Target, spore protease YyaC from Paenibacillus: MQLNLFPPLDSRSAERRQKMAGAQLSGFLQSVAAAHPSEPIMFICIGTDRSTGDALGPLVGTRLRESGWTNVIGCLDEPCDSSNLEARLAELPENLLTIAIDACLGHPSTVGYYLAGNQPLLPAESVGMALPAVGRYSIAAVVNTNGPKPYWTLQTTSLRFVMKMAHELADAILQSFPGNRQE

Starting minibinder, 63 residues: NDDDDDDEDQRIYLFFFRKRLRELAEHPDDAASLTEEDLEELAKAFGGHFDFAAVIRELERLQ

Predicted complex (target, then binder):
């Protein structure tokens, strides 16, 4: 049995998600809200504060919390990464609508776009641990190109670019869920 | 508006710059292996406003 590890989003998994410009995010999110009219919503913002390229999730989470949305896992003060993801997910109530948010590297033509869909993120098994699928829905922001040095690429990704994408996504979330759909 | 975002940008730039310096200080052999080209590329991530080479040389001097 082969696990479907989360490959770079410039591969087969990109074909299963819809590529969206920032202006299209609110339409996607509003369709999610309409499909789930009464479920409490939790955003799971995956990433670290140890590189600019991996900071999109934590930046989204921080902006959501500063704007009054508190049903969020992952922010700059308390990142949600592979070291604590499983424990954080184990504490979630059942029947919660979860939307996973992460940065990714991708094909050059997708940089600055979002890959969104009705499917979870499948974290890579980078340390030999079986990690759970994350989210009922997912949004991956393509922050840079996938190349031979992905860790260095993430460390040298323009912070201004990542912040622009994070603000764009967080603002789309806040516009699409009027009133706080928590609890 | 964009002006409010620019002020928050400066605070976040400093947050990440300090985090990167702390990581370099925790791994001095890795920091010492960075070339001038690596340091220029790293500085570009922060808009070129931070001199990582000068900071790394100071960290090496204190060891």
């Amino acid at each position: 049995m082969q696990l479907n590890l989360f490959p770079p989003l410039d591969s087969r998994s990109a074909e299963r998600r819809q590529k969206m410009a920032g202006a299209q995010l609110s339409g996607f999110l509003q369709s999610v809200a309409a499909a789930h009219p009464s479920e409490p919503i939790m955003f799971i913002c995956i990433g670290t504060d140890r590189s600019t390229g991996d900071a999109l999730g934590p930046l989204v989470g921080t902006r959501l919390r500063e704007s009054g949305w508190t049903n969020v896992i992952g922010c700059l003060d308390e990142p949600c990464d592979s070291s604590n993801l499983e424990a954080r997910l184990a504490e979630l109530p059942e029947n919660l609508l979860t939307i996973a948010i992460d940065a990714c590297l991708g094909h050059p033509s997708t940089v600055g776009y979002y890959l969104a869909g009705n499917q979870p993120l499948l974290p890579a098994e980078s340390v030999g641990m079986a990690l759970p699928a994350v989210g009922r829905y997912s949004i991956a922001a393509v922050v840079n190109t996938n190349g031979p040095k992905p860790y260095w690429t993430l460390q040298t990704t323009s912070l201004r670019f990542v912040m622009k994408m994070a603000h764009e996504l967080a603002d789309a979330i806040l516009q699409s869920f009027p009133g706080n759909r928590q609890e | 508006n964009d002006d409010d975002d620019d002020d928050e940008d400066q605070r976040i730039y400093l947050f990440f710059f300090r985090k990167r310096l702390r990581e370099l200080a925790e791994h001095p052999d890795d920091a010492a292996s960075l070339t001038e080209e690596d340091l220029e590329e790293l500085a570009k991530a922060f808009g070129g406003h931070f001199d990582f080479a000068a900071v790394i040389r100071e960290l090496e001097r204190l060891q």

The target site combined a hydrophobic patch (A55, L59, L76, L159, M163), a polar loop (D49 to T52) and a helical stretch bearing W152, Q155 and T156. The binder faced the patch and loop mainly with its first helix, and target W152 and T156 mainly with its third. All complexes were modeled, and every binding outcome was a prediction drawn from them, with nothing measured.

## Mutant 1: D9K/I12M/K19R/L34N

With D9K/I12M/K19R/L34N in place, predicted engagement of the target was far worse than for the starting sequence. Binder D9 had touched target M163, I12 had lain against target L59 and M163, K19 had formed a salt bridge with target D49, and L34 had rested on target W152. The mutant could not be placed reliably. A polar asparagine may have been a poor partner for the tryptophan ring, but no swap could be singled out.

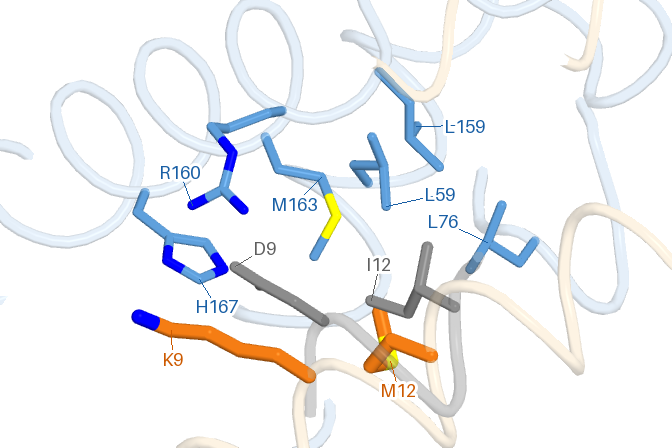
I12M and D9K near target L59, L159 and M163, with old side chains gray, new ones orange and target residues blue. The close-ups each come from a single predicted structure, whose polar contacts are dashed; only those that persist from model to model count as bonds in the text.

## Mutant 2: E8D

For E8D, predicted binding got far worse. Binder E8 sat in the N-terminal loop, close to the like charge of target E66. Aspartate kept that charge on a side chain one carbon shorter, yet the model found no dependable binding position. The contacts did not explain so large a loss.

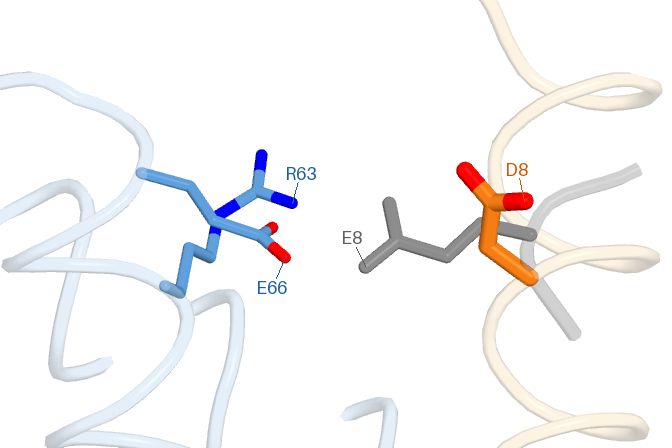
E8D near target R63 and E66, with the mutant laid onto the earlier design's pose.

## Mutant 3: E23A

Against the parent sequence, E23A won on predicted binding. Binder E23, in the first helix, had leaned on target R50 and formed a salt bridge with it, whereas alanine made no lasting contact. Elsewhere, binder L42 gained packing against target W152 and T156. An exposed salt bridge often contributes little because water competes for both charges, and giving this one up may have let the third helix settle better. E23A was carried forward.

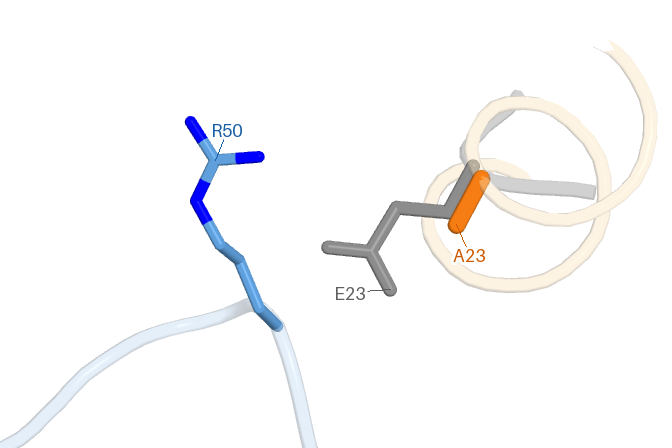
E23A beside target R50.

## Mutant 4: H27R

Introducing H27R was predicted to weaken binding greatly. Binder H27 lay in the loop after the first helix without a persistent target contact, and the arginine mutant had no well-defined placement. Arginine is longer and more consistently charged than histidine, but no lost contact accounted for the result.

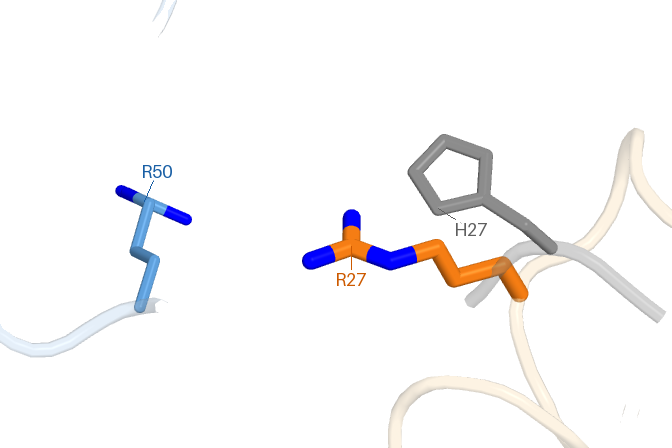
H27R near target R50, with the mutant superposed on the earlier design's pose.

## Mutant 5: N1S/D3A/D9E/F16I

With N1S/D3A/D9E/F16I, the target was predicted to be engaged far less well than by the parent sequence. Binder N1 and D3 had no regular partners, and D9 touched target M163. Binder F16 reached from the first helix to target D49, A55, L76 and L159. No convincing complex emerged. The smaller, branched isoleucine plausibly failed to fill the space of the ring, although that swap was not tested alone.

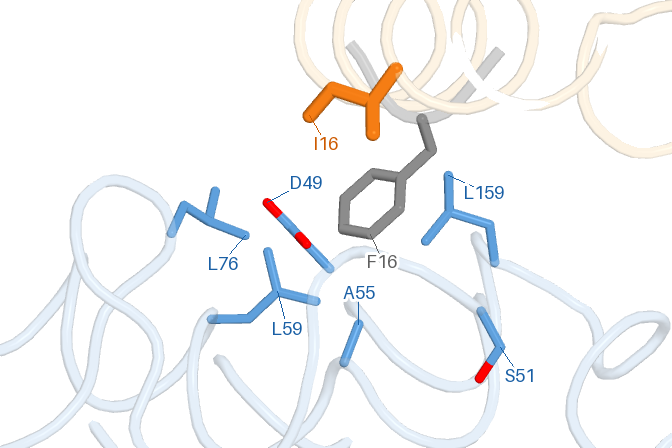
F16I among target D49, A55, L76 and L159, with the mutant laid onto the earlier design's pose.

## Mutant 6: F16R/K19R/E41F/A45E

When it came to F16R/K19R/E41F/A45E, computed binding fell steeply. In the parent sequence, F16 occupied the hydrophobic patch, K19 paired with target D49 and E41 hydrogen-bonded to target W152. Binder A45 sat against target T156 and shared a backbone hydrogen bond with target L159. The mutant's position was uncertain. Burying charges at binder positions 16 and 45 could have been costly, as could losing the hydrogen-bond acceptor at 41, but these effects were not separated.

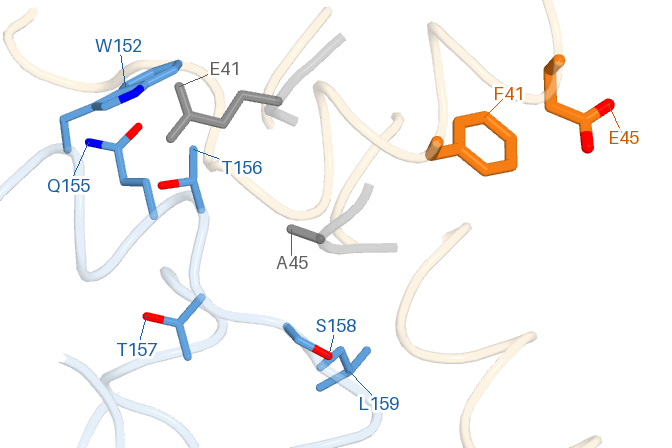
A45E and E41F near target W152, T156 and L159, with the mutant overlaid on the earlier design's pose.

## Mutant 7: R20V

R20V beat the parent sequence on predicted binding. Binder R20, in the first helix, had hydrogen-bonded to target Q155, while valine packed against target S51 instead. Binder Y13 gained a hydrogen bond to the backbone of target R160, F16 reached target L59, and A23 met target R50. Binder D9 lost its contact with target M163. A compact nonpolar side chain may have allowed the helix to lie more snugly along the target loop. R20V joined E23A in the parent sequence.

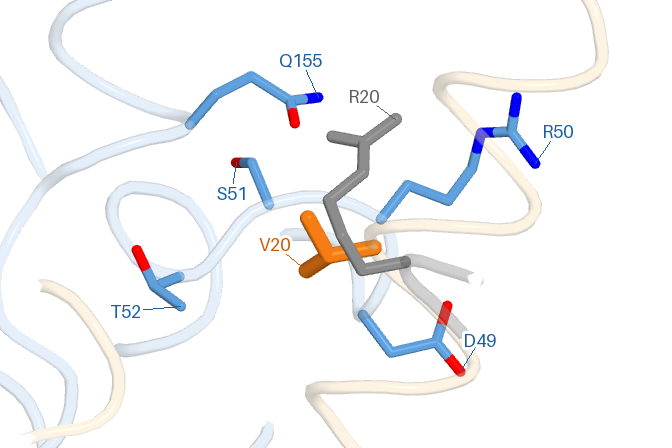
R20V with target R50, S51, T52 and Q155.

## Mutant 8: L24Q

Once L24Q was introduced, modeled binding weakened sharply. Binder L24, in the first helix, had no stable contact with the target, and the glutamine mutant could not be positioned with confidence. The interface offered no explanation, though the leucine might have supported the binder's own fold.

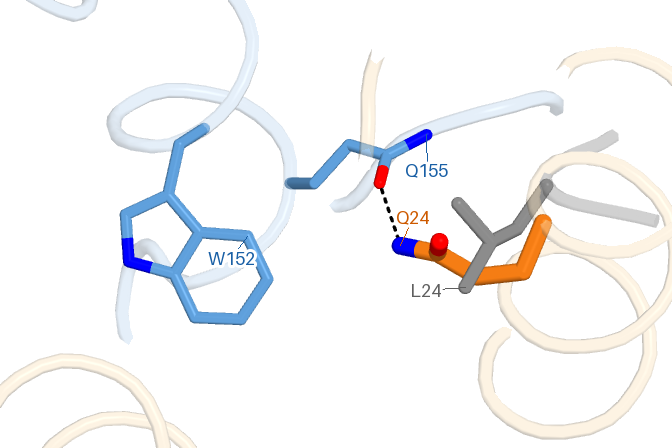
L24Q near target W152 and Q155.

## Mutant 9: H27R

With H27R placed on the E23A/R20V parent sequence, predicted engagement was far worse. Binder H27 had just grazed target R50, and arginine found no steady partner. The contacts of binder Y13, F16 and V20 with target R160, L59 and S51, respectively, disappeared. Binder D9 and I12 picked up target M163 and L59, and binder E8 approached the like charge of target E66. This looked like a slide back toward the earlier fit, though why the swap would cause it was unclear.

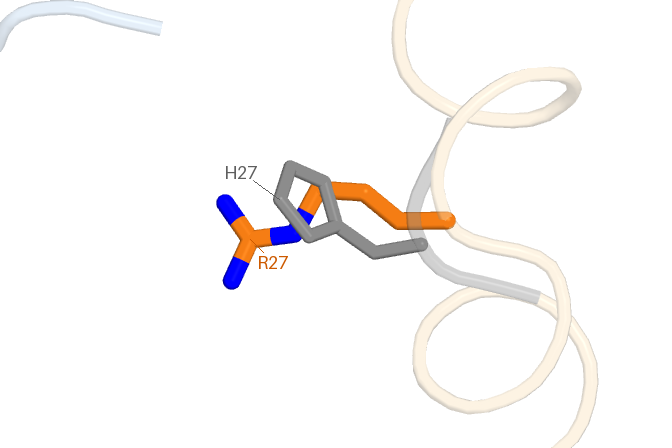
H27R with the old binder laid onto the new pose and no target residue close enough to draw.

## Mutant 10: K19H/V20Y/E41K/L42H

For K19H/V20Y/E41K/L42H, predicted binding got much worse. All four binder positions had been in contact: K19 with target D49, V20 with target S51, and E41 and L42 with target W152 and T156. No reliable arrangement remained. A lost salt bridge, crowding by tyrosine and a poorer match to the tryptophan were all possible causes.

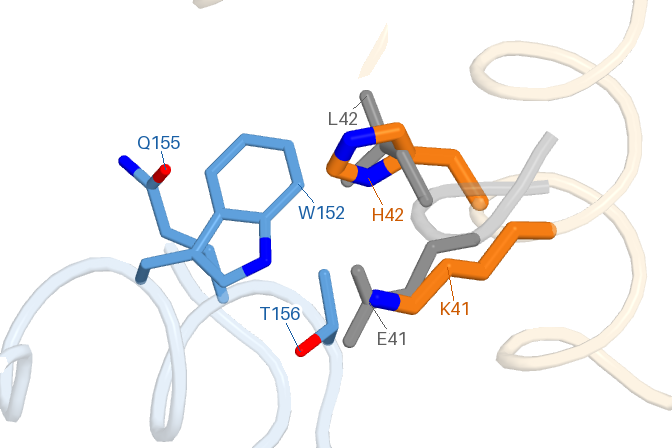
L42H and E41K facing target W152, Q155 and T156.

## Mutant 11: E41Q/K44G/F52V/A54D

Against the parent sequence, E41Q/K44G/F52V/A54D came out ahead on predicted binding. Binder Q41 kept the glutamate's hydrogen bond to target W152 and its packing on target W152 and T156, so those contacts needed no charge. Binder position 44 in the third helix and positions 52 and 54 in the fourth had no sustained target contact before or after. Binder F46 lost its contact with target L159. The contacts did not explain the gain, and no single swap could be credited. All four were carried forward.

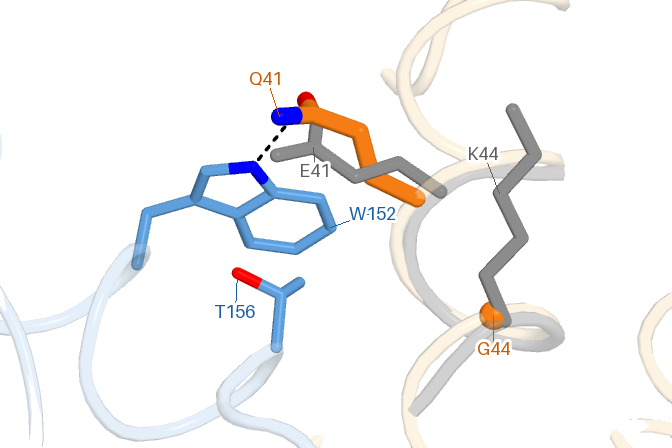
E41Q and K44G with target W152 and T156.

## Mutant 12: H27R

When H27R was introduced into the updated parent sequence, predicted binding stayed about the same. Histidine had made no consistent contact, while binder R27 came near the like charge of target R50. The earlier penalties for this swap therefore seemed to depend on the surrounding sequence. It was not kept.

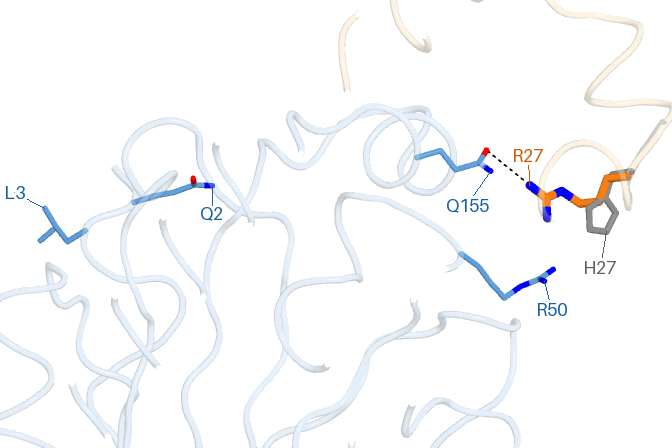
H27R with target Q2, L3, R50 and Q155.

## Mutant 13: E8R

With E8R in place, the target was predicted to be engaged about as well as by the parent sequence. Binder E8 had no steady partner at this stage, and arginine formed a salt bridge with target E66. An ion pair from a presumably mobile loop may have barely repaid the cost of ordering it. The parent sequence retained E8.

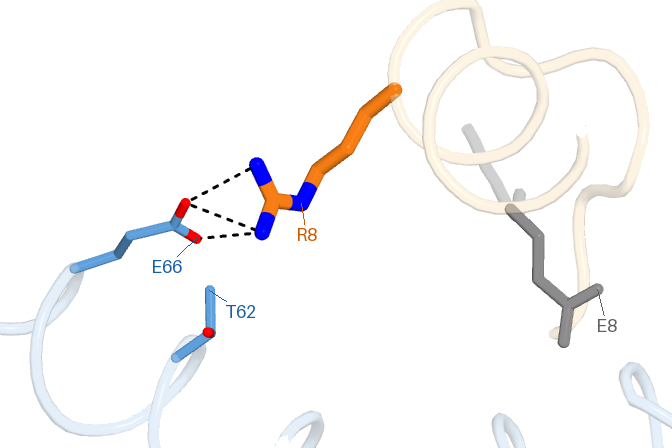
E8R near target T62 and E66, with the old binder laid onto the new pose.

## Mutant 14: L24Q

As for L24Q in this parent sequence, computed binding again got far worse. Binder L24 only brushed target Q155, and the mutant gave no trustworthy complex. Two large losses at a position with so little contact suggested a structural role for the hydrophobic leucine.

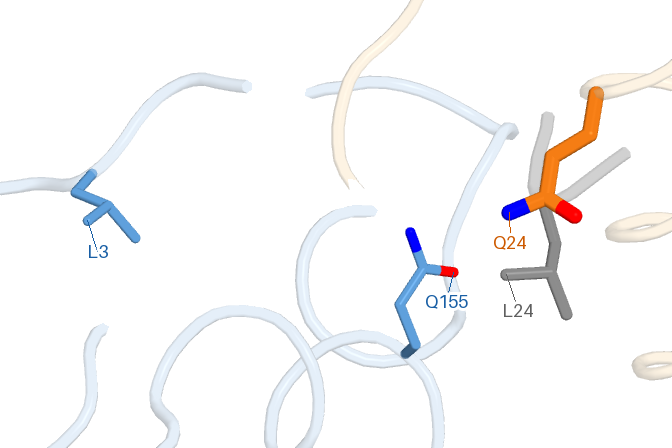
L24Q near target L3 and Q155.

## Mutant 15: E8R/A23S/L42F/A45Y

E8R/A23S/L42F/A45Y lost heavily to the parent sequence on predicted binding. Binder A23 had touched target R50, L42 and A45 had lain on target T156, and A45 had made the backbone hydrogen bond to target L159. The model could not settle on a placement. Since E8R alone had changed little, suspicion fell on the other swaps. Tyrosine could have been too bulky where the two backbones met, but its effect was not isolated.

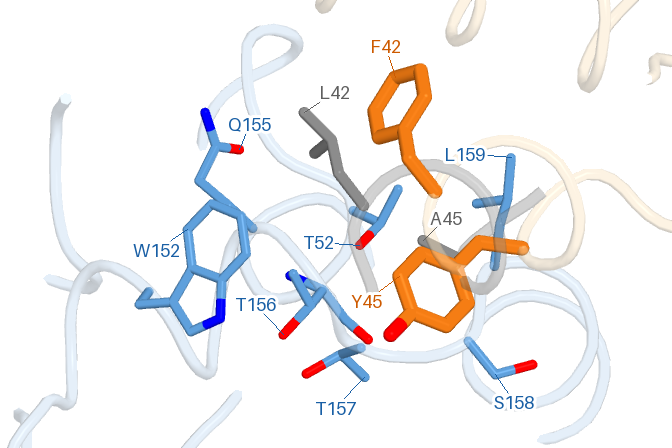
A45Y and L42F with target T52, W152, T156 and L159.

## Mutant 16: F15I/K19R/Q41E/L42F

Introducing F15I/K19R/Q41E/L42F was predicted to weaken binding. Binder F15 had packed against target D49, a contact that isoleucine did not maintain. Binder R19 preserved the salt bridge to target D49, and E41 preserved the hydrogen bond to target W152. Binder F42 kept target T156 and added W152, while F46 regained target L159. The extra contacts thus brought no net benefit. Losing the ring at binder position 15 or restoring the charge at 41 may have contributed.

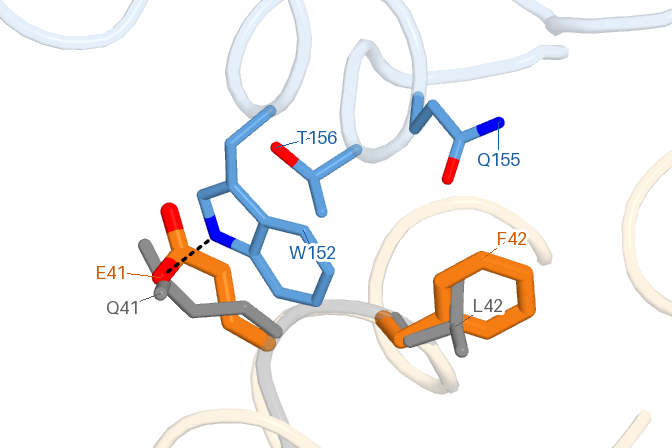
Q41E and L42F against target W152, Q155 and T156.

## Mutant 17: D5Q/V20T/A23F/D38F

With D5Q/V20T/A23F/D38F in place, predicted engagement was far below that of the parent sequence. Binder position 5 had no lasting contact either way, and position 38 stayed on target W152. Binder T20 gave up valine's packing on target S51 and only skimmed T52 and Q155, while F23 lay on target Q155 instead of R50. Binder E26 lost its salt bridge with target R50, F16 and L34 lost target L59 and W152, and E8 neared the like charge of target E66. The added bulk may have displaced the first helix, though no swap was tested separately.

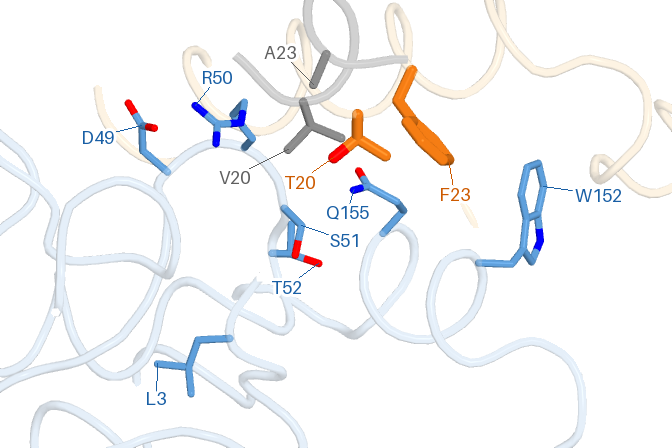
V20T and A23F near target R50, S51, T52 and Q155.

## The best design and what the target favored

Mutant 11 was the best overall, with predicted binding far better than at the start and a confidently modeled interface. It carried R20V/E23A/E41Q/K44G/F52V/A54D.

Final sequence: NDDDDDDEDQRIYLFFFRKVLRALAEHPDDAASLTEEDLEQLAGAFGGHFDVADVIRELERLQ

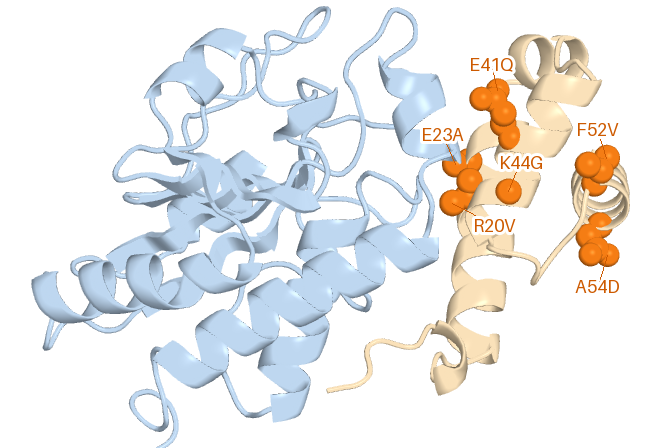
The whole final complex, with the target pale blue, the binder pale orange and side chains that differ from the start as orange spheres.

The predictions favored a first helix that covered the target's hydrophobic patch with large nonpolar or aromatic side chains: F16 in the center, I12 on target M163 and Y13 on target L159. Along the polar loop, binder F15 and the positive K19 met target D49, and the negative E26 paired with target R50. The clearest evidence, from single swaps, favored small nonpolar residues over long charged ones at binder positions 20 and 23, opposite target S51 and R50.

Around target W152 and T156, the favored design supplied packing from L34, D38 and L42, and a hydrogen-bond partner in Q41. The small binder A45 sat where the backbone bonded to target L159, and F46 rested on target T52.

The predictions argued against glutamine at binder position 24 and aspartate at 8, and arginine at 27 was neutral at best. With less certainty, because the swaps came in groups, they also disfavored removing the rings at binder positions 15 and 16 or adding bulk at 20, 23, 42 and 45. Overall, they favored a close fit of the two helices over extra salt bridges at the edge of the site.